Side-chain changes in a minibinder against the putative enoyl-CoA hydratase echA8

The target is the bacterial putative enoyl-CoA hydratase echA8, with the sequence: MSDATDPILVTREGSIQIITLNKPKRLNAWDTPMRNDLCKAIIAADTDPEVEAVILTGAGDRAFCAGQDLNEGKSFDAARAELWIEEWRTLYNLIRRFEKPFIGALNGIAAGSAFQVALLCDMRVGHANSPMGQPEIKQGIASVTGFWIIREMLGLARAIDLVQTGRIVSADECHSLGLINEIVEQDQVLPRAIALAQELAALPKQAYALNKQRIVAATQHSFDETFELARTLHKKAFAEGHTQAEMSKFLDRKKAS

The starting minibinder, which serves as the first reference, is: MSREQLEALYRLYMEAGEEQAARYKDSGKEEEVIRKAARILRRIARDYGLDPLAARYLRRFLR

All structures and outcomes described here are computational predictions, and none has been measured by experiment.

1. The first mutant changes the binder's Y to F at position 24, I to M at position 40 and Y to D at position 48, and is strongly disfavored by the calculation. In the reference, binder Y24 hydrogen-bonds to target D48, binder I40 rests against target D46, and binder Y48 hydrogen-bonds to target Q220 and D224. Removing both tyrosine hydroxyls may cost those bonds, but the mutant cannot be placed reliably, so its contacts are unknown.

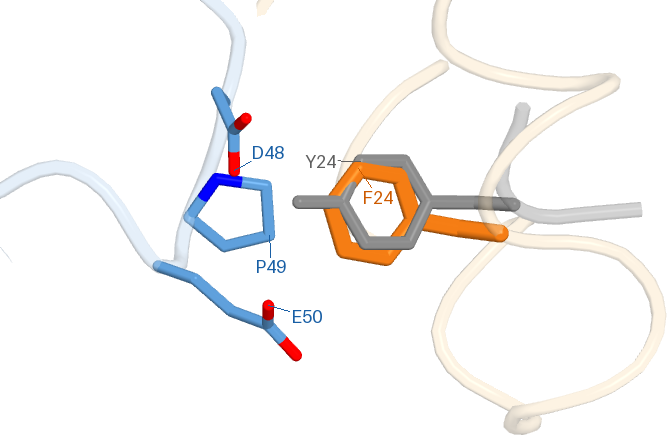
Y to F at position 24, with the old side chain gray, the new one orange, and target D48, P49 and E50 blue. Throughout, dashed lines are the polar contacts of just the one model drawn; some don't hold up in repeat predictions, and the text doesn't count them.

2. With Q to W at position 20, I to Q at position 44 and D to W at position 47, the modelled interface deteriorates sharply. Binder Q20 originally hydrogen-bonds to target D48, while binder I44 and D47 meet target R97 through packing and a salt bridge, respectively. Bulky tryptophans may suit these polar sites poorly, although no dependable model of the complex emerges to show it.

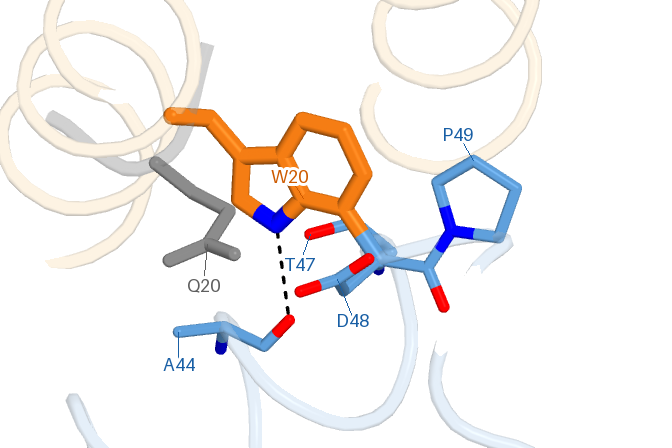
Q to W at position 20, with target A44, T47, D48 and P49.

3. Changing A to S at position 37 and D to W at position 47 is disfavored. Position 37 only grazes target T47 with either side chain. The tryptophan lies against target R97 and V216 but cannot form the aspartate's salt bridge, and neighboring binder I44 and Y48 lose contacts with target R97 and D224. Disturbance of this part of the second helix is the likely cost.

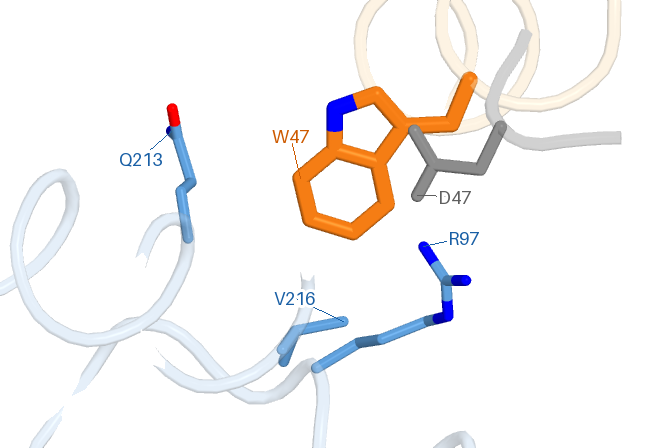
D to W at position 47, with target R97, Q213 and V216.

4. A mutant combining A to V at position 16, Y to K at position 24 and V to S at position 33 is disfavored by the calculation. The new valine adds contact with target A44. The lysine pairs with target D48 but gives up the ring's packing across target D48, P49 and E50, and the serine scarcely reaches target T47. The added salt bridge apparently does not repay the lost packing.

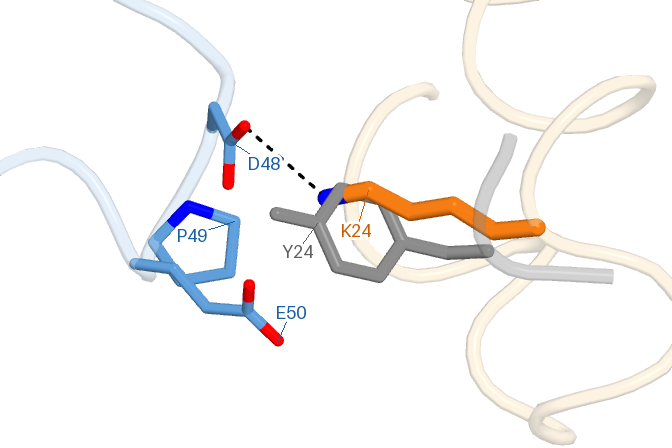
Y to K at position 24, beside target D48, P49 and E50.

5. After Q to M at position 5 and D to E at position 47, the modelled interface deteriorates. In the reference, binder Q5 only skims target E86 and R89. Glutamate preserves the charge that pairs with target R97, though on a longer side chain. The mutant's placement is uncertain, so contacts cannot explain the result.

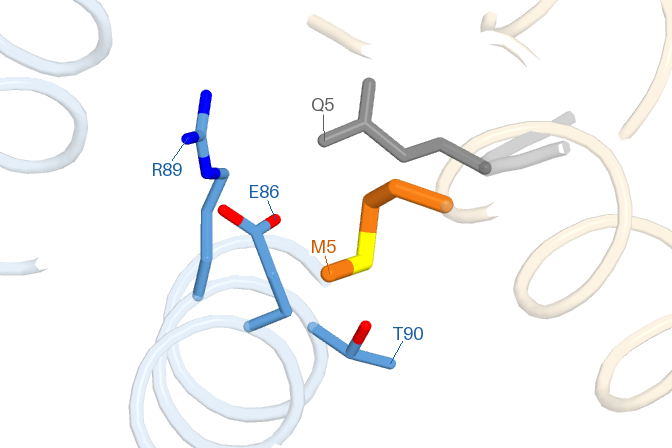
Q to M at position 5, overlaid on the reference pose, with target E86, R89 and T90.

6. The calculation disfavors the combination of K to H at position 29, K to R at position 36 and Y to L at position 48. Histidine keeps contact with target P49 but loses the salt bridge to target E50. Arginine, like the lysine before it, sits on target T47 near the positive target K100. Leucine cannot make the tyrosine's hydrogen bonds to target Q220 and D224. Either loss of polar contacts could be responsible.

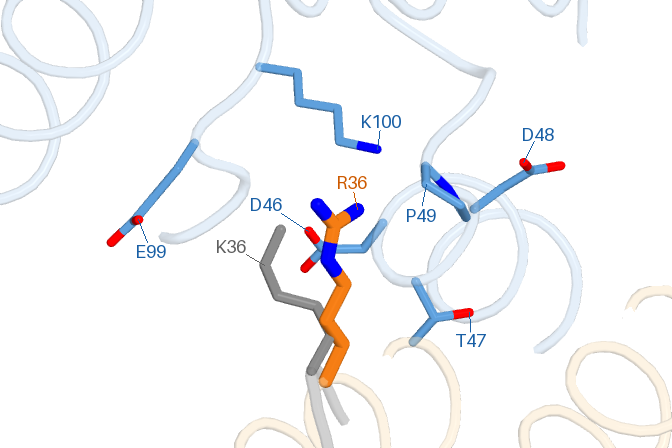
K to R at position 36, with target D46, T47, E99 and K100.

7. Changing Q to R at position 20, Y to R at position 24 and Y to V at position 48 makes the modelled interface deteriorate greatly. Arginines might seem suited to the acidic loop bearing target D48 and E50, but all three original residues supply both packing and hydrogen bonds. No trustworthy pose is obtained, and the cause remains open.

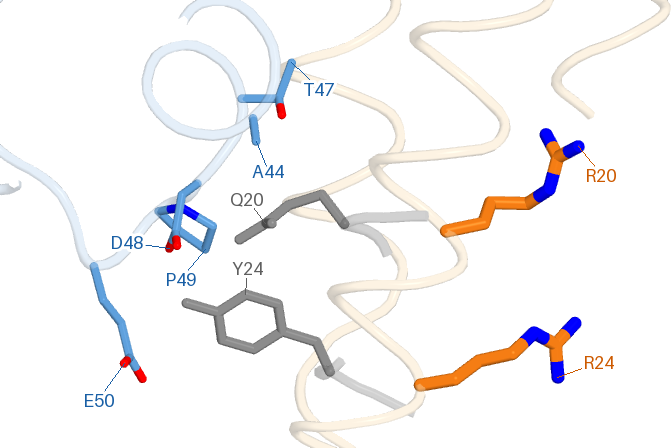
Y to R at position 24 and Q to R at position 20, overlaid on the reference pose, with target A44, D48 and E50.

8. The mutant with L to Y at position 12 and K to R at position 25 is strongly favored by the calculation. Where leucine touched target I43, tyrosine lies against target N36 and K40 and hydrogen-bonds to target D37. The binder shifts, so that its Y13 gains a hydrogen bond to target N36 and its M1 reaches target L83, while its K29 loses the salt bridge to target E50. Position 25 makes no lasting contact before or after, which suggests that the tyrosine drives the gain. Both changes are carried forward in the new reference.

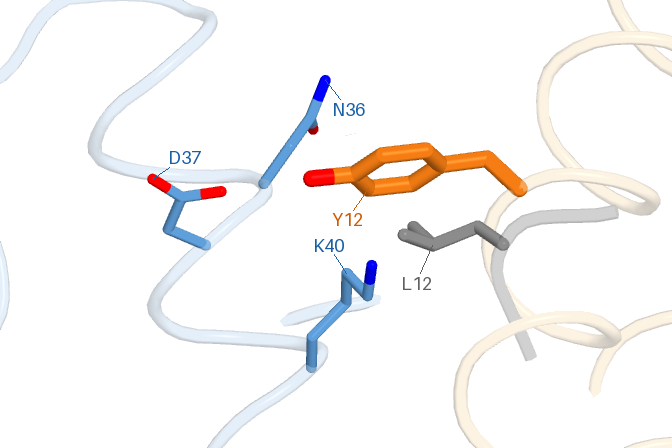
L to Y at position 12, with the old binder overlaid on the new pose, beside target N36, D37 and K40.

9. With L to Y at position 6 and K to T at position 36, the modelled interface deteriorates severely. Binder L6 sits against target L83 and E86, whereas the larger tyrosine finds no stable partner. Threonine retains contact with target T47 but lacks the charge to pair with target D46. The binder moves and its Y12 loses the bond to target D37, so part of the damage may be indirect.

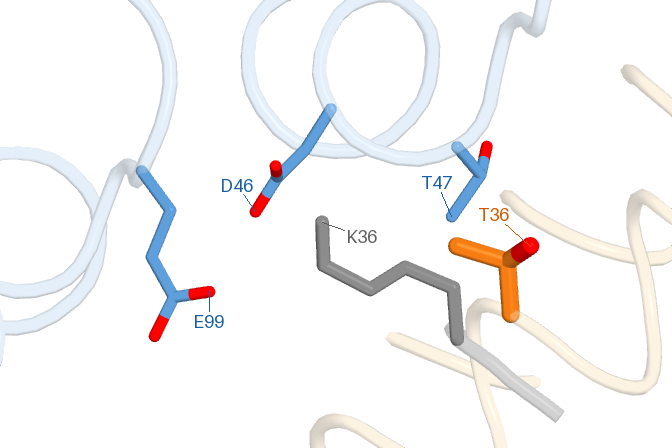
K to T at position 36, with target D46, T47 and E99.

10. Changing M to W at position 1 and E to M at position 32 leaves the modelled interface essentially level, and the reference is retained. Tryptophan keeps the packing against target E82 and L83 and adds target R231, but the backbone hydrogen bond to E82 disappears. Methionine settles against target P49, which glutamate hardly reached. These gains may be offset by binder D47 losing its links to target R89 and R97.

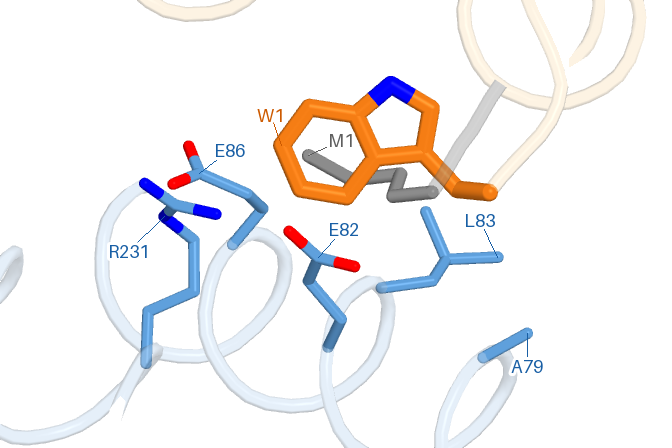
M to W at position 1, with target E82, L83, E86 and R231.

11. With M to F at position 14, Q to I at position 20 and R to N at position 43, the modelled interface improves. Position 14 has no persistent contact in either form. Isoleucine gives up a hydrogen bond to the backbone of target A44 but stays against target T47, whose methyl group suits a nonpolar neighbor. Asparagine largely withdraws from target R97, possibly relieving repulsion between two arginines, and binder I40 gains contact with target I43. The contributions cannot be separated, and all three changes enter the reference.

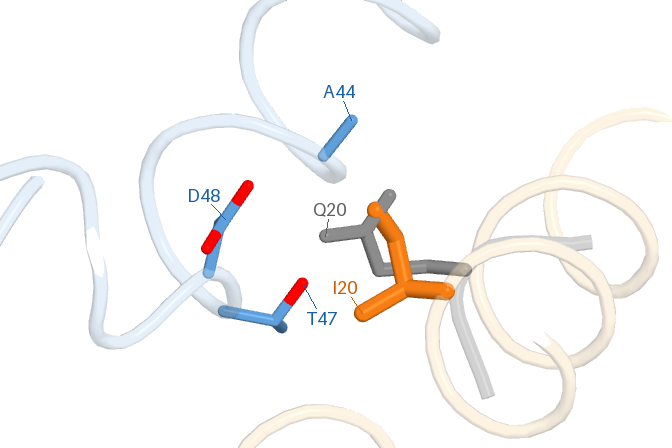
Q to I at position 20, with target A44, T47 and D48.

12. The pairing of Y to E at position 12 with I to L at position 40 is strongly disfavored. Leucine preserves the contacts with target I43 and D46 and adds target L94, making position 12 the likelier cause. There, glutamate loses most of the ring's contact with target N36 and K40, and offers a negative charge where tyrosine bonded to the acidic target D37. Binder E19 also loses its salt bridge to target K40.

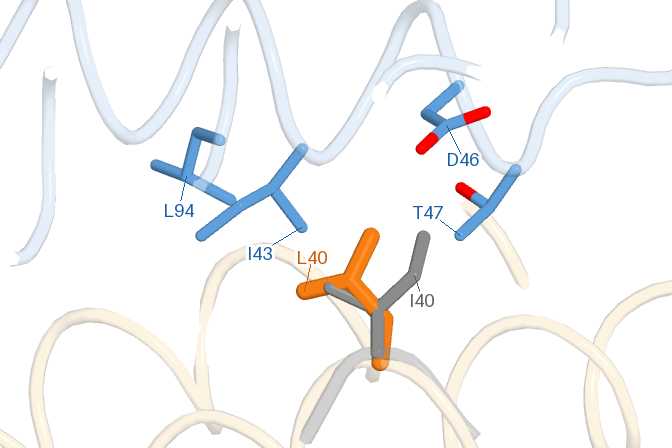
I to L at position 40, with target I43, D46, T47 and L94.

13. Changing Y to F at position 12, Y to N at position 13 and A to L at position 16 causes a large deterioration of the modelled interface. Phenylalanine still touches target K40 but has no hydroxyl for target D37. Asparagine keeps only target I43, whereas binder Y13 also reached target N36, C39, K40 and T90. Leucine trades target K40 for A44, and binder M1 leaves target E82 and L83. Together these changes appear to loosen the first helix from the target.

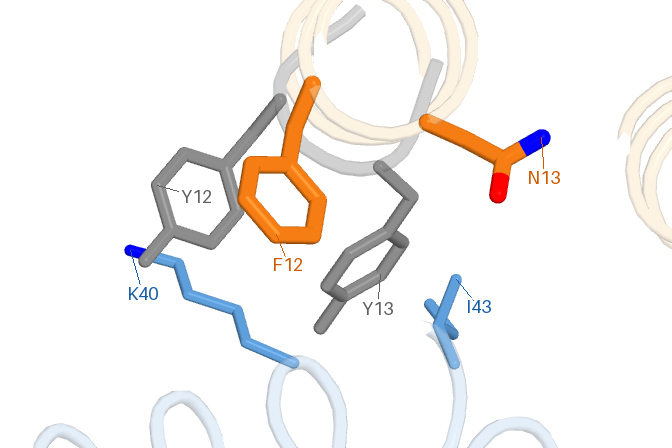
Y to N at position 13 and Y to F at position 12, with the old binder overlaid on the new pose, near target K40 and I43.

14. Changing Y to R at position 13 together with E to P at position 15 is strongly disfavored by the calculation. Arginine retains a hydrogen bond to target N36 and pairs with target E87, but loses much of the ring's packing and approaches the like-charged target R35. Proline removes a salt bridge to target K40 and, lacking a backbone NH, may distort the helix. Binder Y12 also loses its bond to target D37.

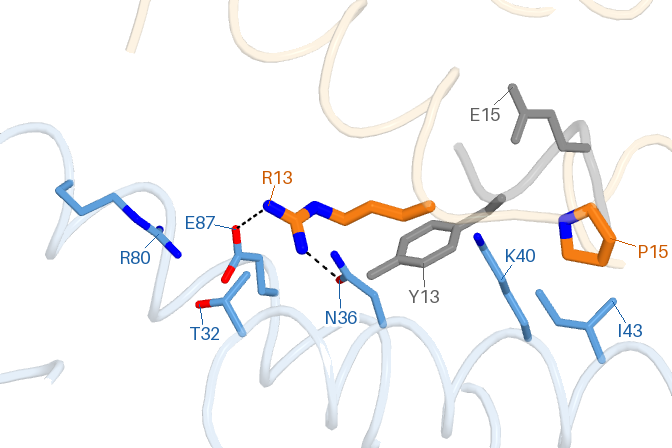
Y to R at position 13 and E to P at position 15, with the old binder overlaid on the new pose, near target N36, K40 and E87.

15. A mutant with M to A at position 1, K to E at position 29 and K to R at position 36 is roughly neutral in the calculation and is not adopted. Alanine keeps the backbone hydrogen bond to target E82, and position 29 still touches target P49 despite its reversed charge. Arginine loses the salt bridge to target E99 and nears target K100, but preserves both polar links to target D46, which may be sufficient.

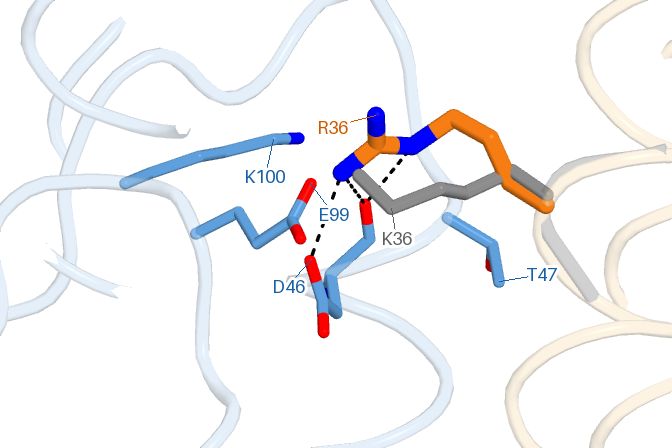
K to R at position 36, among target D46, T47, E99 and K100.

16. After Y to M at position 12 and V to A at position 33, the modelled interface deteriorates. Methionine covers target N36 and K40 but makes no hydrogen bond to target D37, and alanine falls short of the valine's contact with target P49. Binder Y13 also loses its bond to target N36. Packing alone seems insufficient at position 12, though the smaller residue at 33 may share the cost.

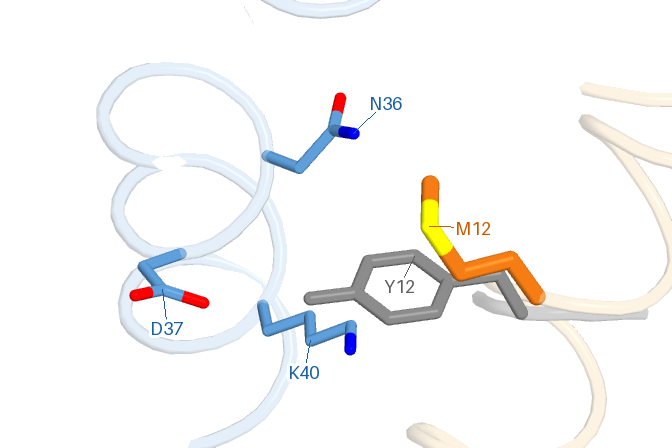
Y to M at position 12, with target N36, D37 and K40.

17. Changing M to V at position 1, K to Y at position 29 and N to D at position 43 makes no appreciable difference to the calculation, and the reference stands. Valine maintains the backbone bond to target E82 and the contact with target L83. Tyrosine rests on target P49 as lysine did, and position 43 remains at the fringe of target R97. These sites appear tolerant because their contacts depend little on the side chain.

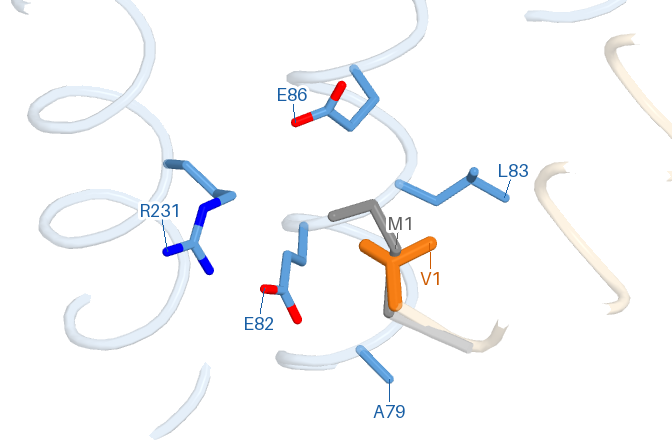
M to V at position 1, with target E82, L83 and E86.

The best design overall is mutant 11, which the calculation strongly favors over the start and whose interface is predicted with confidence. It carries L to Y at position 12, M to F at position 14, Q to I at position 20, K to R at position 25 and R to N at position 43.

Its sequence is: MSREQLEALYRYYFEAGEEIAARYRDSGKEEEVIRKAARILRNIARDYGLDPLAARYLRRFLR

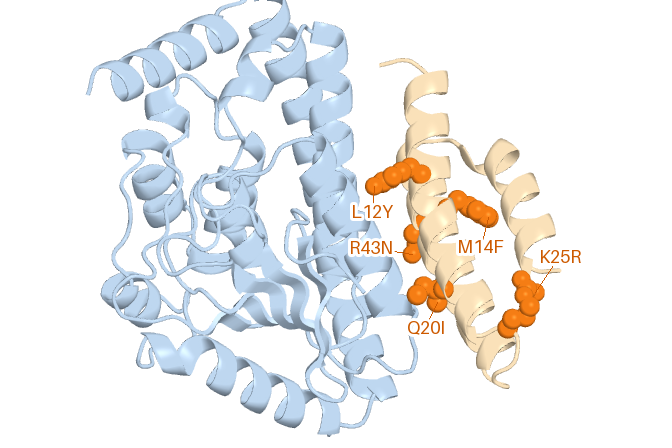
The final complex, with the target pale blue, the binder pale orange and the side chains that differ from the start as orange spheres.

The predictions favor a first helix with tyrosines at binder positions 12 and 13, whose rings cover the target helix around N36, K40 and I43 while hydrogen-bonding to target D37 and N36. Around them, the favored design has acidic residues at 15 and 19 for target K40, a small alanine at 16, and isoleucine at 20 against target T47. Binder R23 and Y24 engage target D48, with the tyrosine also covering target P49 and E50.

On the second helix, the predictions favor nonpolar side chains at binder positions 33 and 40, a long basic one at 36 for target D46, aspartate at 47 for target N93 and R97, and tyrosine at 48, which in the final model meets target E86 and T90. Binder positions 1 and 29 accept varied residues, and 43 accepts asparagine or aspartate.

The calculation disfavors mutants that replace the binder's tyrosine at 12, 13, 24 or 48 or its aspartate at 47, enlarge position 6 or 16, shrink position 33, remove the charge at 36, or put proline in the first helix. Because every mutant combines several changes, each preference at a single position is an inference from the modelled contacts.